# Side chains at the interface of a minibinder and a DUF86 protein

The target, a DUF86 domain-containing protein: MLLSNIELLNHILDEVSFVLNAVKGKEKDFVINDPVLSRAIIRSLEIIGEASAKVDPDFKLEHPEVEWRKMSNTRNRLIHDYFGVDYDIVWDIIISKLPDLEQAVKSIVSEK

The starting 76-residue minibinder: GLTEEQREDRYLIRYIVRYREDVVDNADDDDDDERFEAYYRDLEFFYNSEEIPVSPEDRRRIRRLMRRLRRRLARR

Predicted complex (target, then binder):
Amino acid sequence: MLLSNIELLNHILDEVSFVLNAVKGKEKDFVINDPVLSRAIIRSLEIIGEASAKVDPDFKLEHPEVEWRKMSNTRNRLIHDYFGVDYDIVWDIIISKLPDLEQAVKSIVSEK
Amino acid sequence: GLTEEQREDRYLIRYIVRYREDVVDNADDDDDDERFEAYYRDLEFFYNSEEIPVSPEDRRRIRRLMRRLRRRLARR
Repeated sequence: MLLSNIELLNHILDEVSFVLNAVKGKEKDFVINDPVLSRAIIRSLEIIGEASAKVDPDFKLEHPEVEWRKMSNTRNRLIHDYFGVDYDIVWDIIISKLPDLEQAVKSIVSEK
Repeated sequence: GLTEEQREDRYLIRYIVRYREDVVDNADDDDDDERFEAYYRDLEFFYNSEEIPVSPEDRRRIRRLMRRLRRRLARR
């Protein structure tokens, strides 16, 4: 069964909101060293990337404010690390990319 | 009983395991083995850790999923 573009965006938003709330008020070292929280965040990033890849190409062209390729590539970057997950990359995504993604996706979903 | 932190961790662990199970359930033969190798290592960590509050149900689910991943990875 195929999800609609809006359903995919709602999944992205749910996961982005989870990650941003989960790290709020916490230091990098605490987050990346918590064995459960760090892995829950990885799961959320995988879901975000997977959902981004499934959004229709025409819809992506209509919304260039979203970095669709960068989000889809996040899964590959996380998995291809030779010794496991690179948590410096994970932290950079959380701090540098997710807030802008949240704002963009909220705007798109609210237009429907 | 479990502390509040342990209850939250138990919930998050279930969340992680169910997602990965769904990914493996829907995987094609062409899917990336590196992803599944990483899944196996994480699941093994959860399964073997004494500090992480994994429910008995989720421990069985983890063990079954690890067996499925091992079989898939051995096909290469």

The site on the target is mostly helical, with a nonpolar patch (Phe18, Pro35, Val36, Ala40) among charged residues (Asp34, Arg39, Arg43, Glu46, Glu50, Arg75). The binder meets it mainly through its first and second helices. Every structure and outcome here is a computed prediction, untested by experiment.

Each mutant is built on, and compared with, the parent sequence, meaning the best design so far.

## The central contacts of both helices

The first mutant pairs Arg35Tyr with Tyr39His in the binder's second helix. Arg35 forms a salt bridge with target Glu46 and lies against target Arg75 and Ile79, while Tyr39 hydrogen-bonds to the same glutamate. This variant is dropped, as it is predicted to bind far worse. It has no reliable placement on the target, perhaps because Glu46 loses both partners.

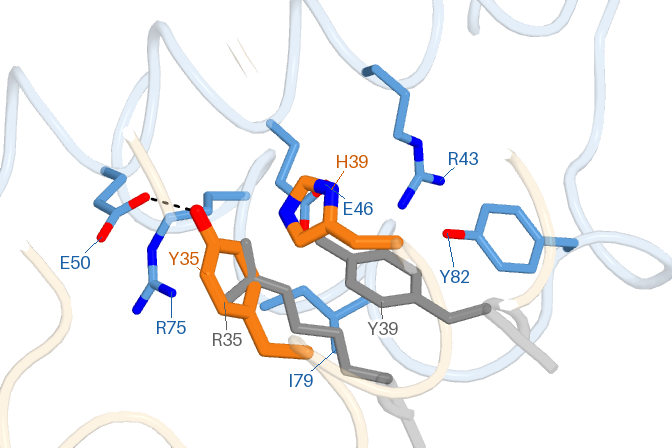
Arg35Tyr and Tyr39His near target Glu46, Arg75 and Ile79, with old side chains gray, new ones orange and target residues blue. The close-ups each come from a single predicted structure, whose polar contacts are dashed; some don't hold up in repeat predictions, and the text doesn't count them.

Ile16Leu alters a first-helix residue resting against target Arg39 and Ala40. Its predicted affinity trails that of the parent sequence by a wide margin. No dependable complex emerges. Leucine differs only in branching, which suggests that shape matters here.

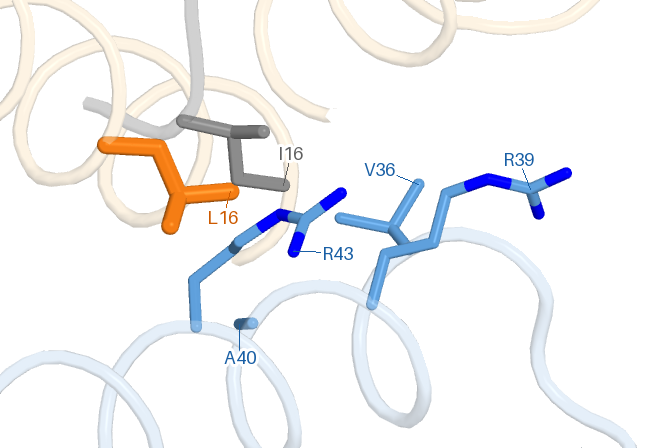
Ile16Leu beside target Val36, Arg39, Ala40 and Arg43.

Consider Tyr15Trp with Ala38Val. Binder Tyr15 lies against target Arg43 and shares a backbone hydrogen bond with it, while Ala38 has no steady contact. Predicted affinity is raised, and this mutant becomes the parent sequence. Trp15 keeps the Arg43 contacts and adds target Phe18, and Val38 reaches target Gly84 and Val85. Both larger side chains probably bury more nonpolar surface, though their contributions cannot be separated.

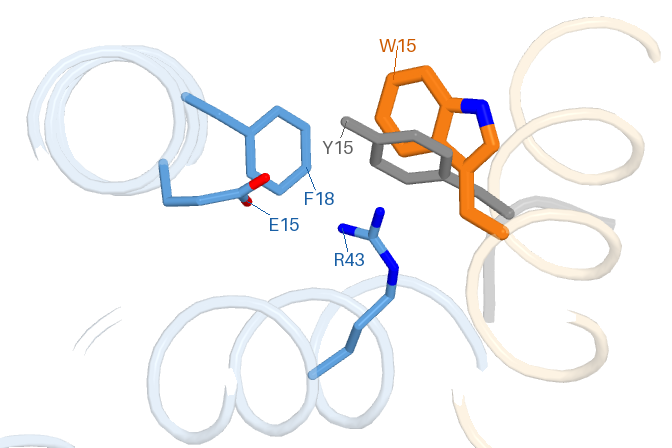
Tyr15Trp with target Glu15, Phe18 and Arg43.

Tyr19Ala removes a first-helix ring that spans target Arg43, Glu46, Ile47 and Glu50, hydrogen-bonding to the last. The mutant is a drop, with far weaker computed binding. Its position becomes uncertain, plausibly because a methyl group replaces neither the ring nor its hydroxyl.

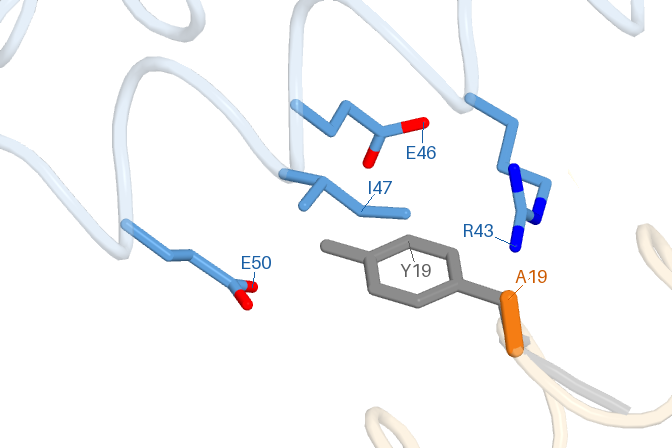
Tyr19Ala, overlaid on the parent's pose, with target Arg43, Glu46, Ile47 and Glu50.

Arg41Tyr and Asp42Ser change second-helix neighbors. Arg41 touches target Phe83 and hydrogen-bonds to its backbone, and Asp42 forms a salt bridge with target Arg39. The modelled affinity falls far short of the parent's. No trustworthy pose remains, and the loss of either polar interaction could be responsible.

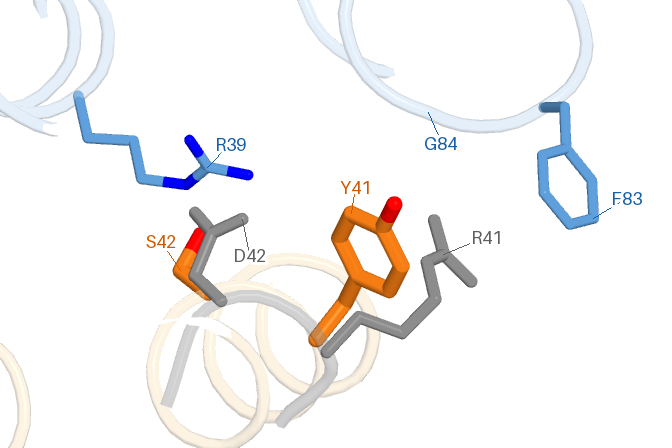
Arg41Tyr and Asp42Ser, overlaid on the parent's pose, with target Arg39, Phe83 and Gly84.

Take Leu12Phe with Ile52Thr. Binder Leu12 nestles among target Phe18, Val36 and Ala40, and the binder's loop residue Ile52 covers target Pro35 and Val36. Expected affinity is sharply lowered, and the complex cannot be placed with confidence. Phenylalanine may be too bulky, or threonine too small and polar.

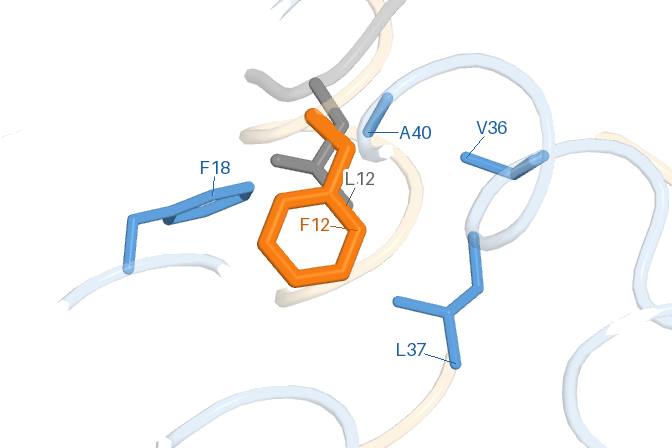
Leu12Phe among target Phe18, Val36, Leu37 and Ala40.

## Around target Glu46

Asp32Asn changes a binder loop residue with no steady contact, and its companion Tyr39Asn replaces the ring that touches and hydrogen-bonds to target Glu46. Predicted to bind far worse, this mutant is discarded. No clear binding arrangement survives. Asparagine at 39 is probably too short to reach the glutamate, although neither swap is tested alone.

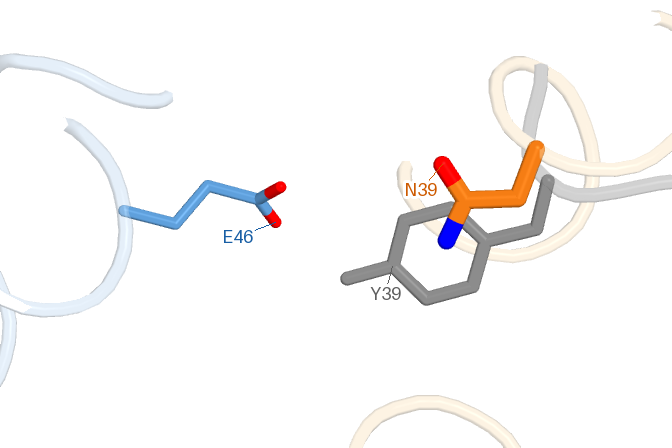
Tyr39Asn, overlaid on the parent's pose, with target Glu46.

Arg35Pro replaces the binder arginine, which in this parent bridges target Glu46 and Glu50, despite lying near the positive target Arg75. The computed affinity lags far behind the parent's. Proline only grazes target Ile79, and binder Glu37 gains a contact with target Tyr82. The lost salt bridges are the likely cost, though proline may also disturb the helix.

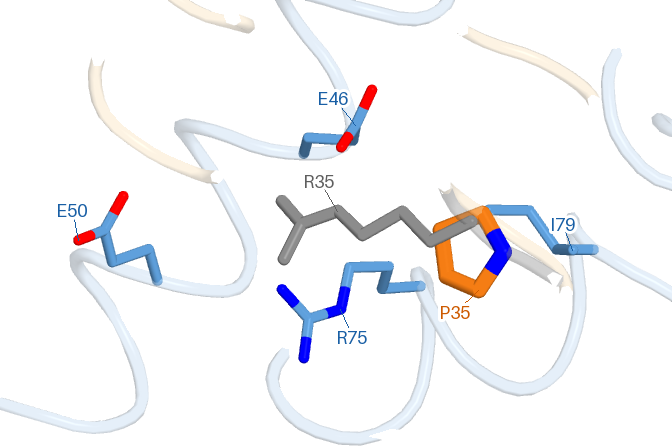
Arg35Pro with target Glu46, Glu50, Arg75 and Ile79.

## The target's loop aspartates

Now consider Glu5Arg, early in the first helix, where the glutamate sits near the likewise negative target Asp34. Modelled affinity is raised, and the swap joins the parent sequence. Arg5 forms a salt bridge with Asp34, so the gain probably comes from turning repulsion into attraction.

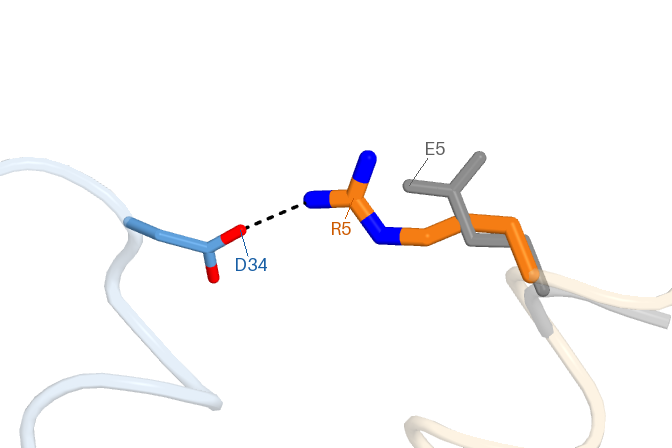
Glu5Arg beside target Asp34.

Glu37Arg reverses a second-helix charge that has no steady target partner. The prediction is no real gain or loss, so the parent keeps Glu37. Arg37 merely brushes target Asp81, apparently too lightly for the opposite charges to help.

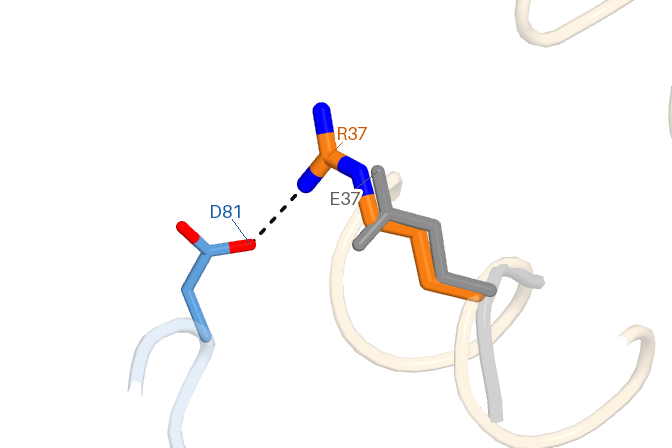
Glu37Arg beside target Asp81.

## Along the two helical faces

Trp15Arg comes with Phe36Tyr. Binder Trp15 lies against target Phe18 and Arg43, while Phe36 makes no lasting contact. The pair's predicted affinity is far below the parent's. Arg15 still touches Phe18 and gains a salt bridge to target Glu15, but loses Arg43, and Tyr36 stays unengaged. Among other shifts, binder Tyr19 stops resting against target Glu50. The new salt bridge seems a poor substitute for the broad ring.

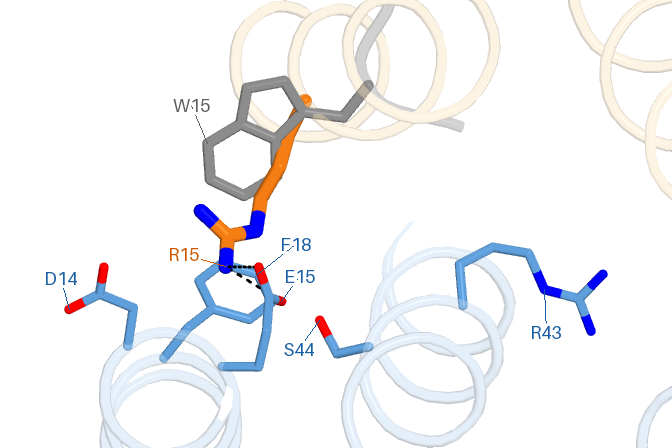
Trp15Arg with target Glu15, Phe18 and Arg43.

Take Ile13Asp with Phe45Val, at binder positions touching target Val36 and Pro35, respectively. Computed affinity is greatly lowered, with no credible pose to inspect. A charge against nonpolar Val36 is a plausible cause, though the smaller side chain at 45 may contribute.

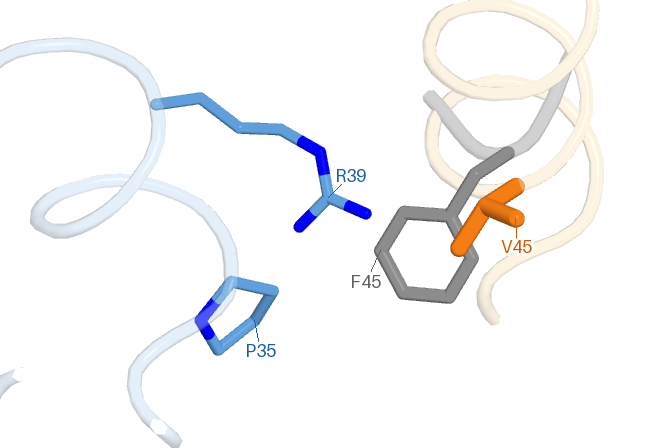
Phe45Val, overlaid on the parent's pose, with target Pro35 and Arg39.

Trp15Arg with Arg35Pro replaces both the ring against target Phe18 and Arg43 and the charge bridging target Glu46 and Glu50. The mutant is dropped, with far worse predicted binding. Arg15 again meets target Glu15 and Phe18, and Pro35 scarcely reaches target Ile79. The contacts lost at 15 and 35 match those lost in earlier mutants and probably explain the result.

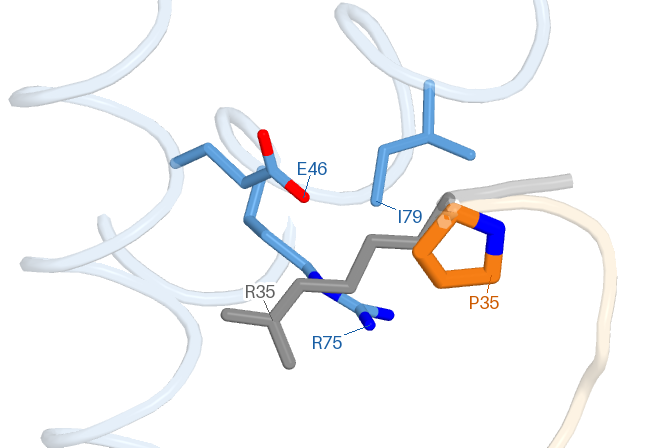
Arg35Pro, with the parent overlaid on the new pose, near target Glu46, Arg75 and Ile79.

Arg35Pro is next paired with Glu37Arg, removing the arginine that serves target Glu46 and Glu50 and adding one at an unengaged position nearby. Expected affinity trails the parent's by a long way. The binder shifts, Pro35 rests against target Ile79, and Trp15 loses its backbone hydrogen bond with target Arg43. Arg37 finds no steady partner, suggesting that a charge helps only when suitably placed.

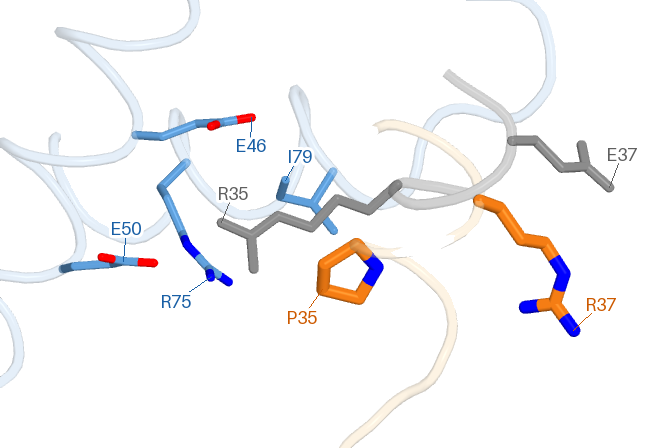
Arg35Pro and Glu37Arg with target Glu46, Glu50, Arg75 and Ile79.

## Target Arg39 and the edges of the site

Consider Arg5Tyr with Asp42Glu, at binder positions that form salt bridges with target Asp34 and Arg39, respectively. Predicted affinity is steeply lowered. The binder sits differently, with Tyr5 skimming target Phe30 and Glu42 against target Ala40. Both bridges are gone, which probably accounts for the drop, but either swap could have moved the binder.

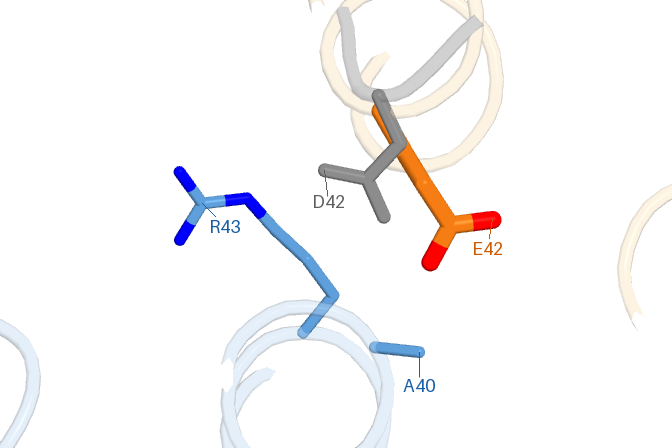
Asp42Glu, with the parent overlaid on the new pose, near target Ala40 and Arg43.

Asn26Arg changes a first-helix residue with no steady contact, while Phe45Glu replaces the second-helix ring lying against target Pro35. This double mutant is a keeper, predicted to bind better. Arg26 forms a salt bridge with target Glu50, and Glu45 with target Arg39. The new pairs seem to outweigh losing the ring's contact and that of binder Ile52 with target Val36, though neither swap can be credited alone.

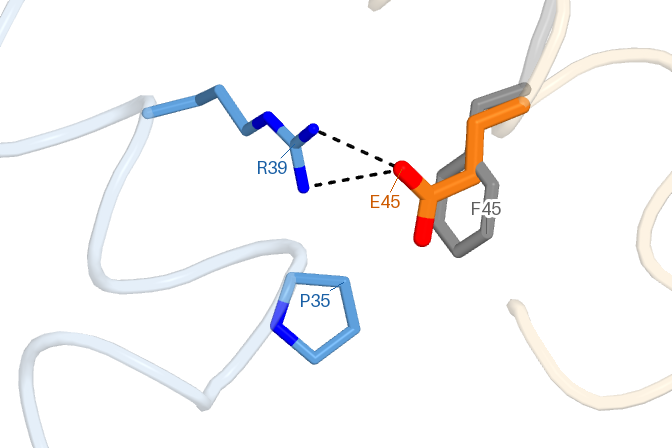
Phase45Glu with target Pro35 and Arg39.

## The whole interface

That last mutant is the best design overall. It carries Glu5Arg, Tyr15Trp, Asn26Arg, Ala38Val and Phe45Glu, and is predicted to bind far better than the starting design, with a confidently modelled interface.

Its sequence: GLTERQREDRYLIRWIVRYREDVVDRADDDDDDERFEVYYRDLEEFYNSEEIPVSPEDRRRIRRLMRRLRRRLARR

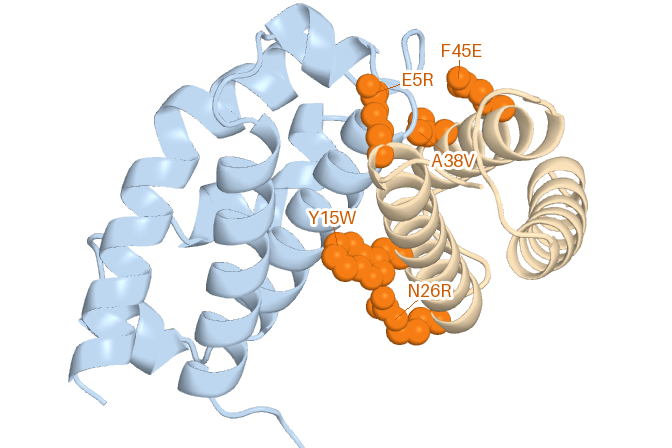
The final complex, with the target pale blue, the binder pale orange and side chains that differ from the start as orange spheres.

The predictions favor a closely fitted nonpolar face on the binder's first helix: Leu12, Ile13 and Ile16 around target Val36 and Ala40, Trp15 across target Phe18 and Arg43, and Tyr19 reaching target Glu50. On the second helix, they favor Val38 against target Gly84 and Val85, and Tyr39 hydrogen-bonded to target Glu46.

Around this core they favor complementary charges: binder arginines at 5, 26 and 35 for target Asp34, Glu50 and Glu46, and binder Asp42 and Glu45 for target Arg39. Single swaps support the choices at 5, 16, 19 and 35, while the rest depend on paired swaps and modelled contacts.

They disfavor altered branching at binder position 16, truncation at 19 and proline at 35. Less certainly, they argue against extra bulk at 12, charge at 13 or 15, and replacing Tyr39 or Asp42. A charge with no partner in easy reach, as at 37, brings no predicted benefit.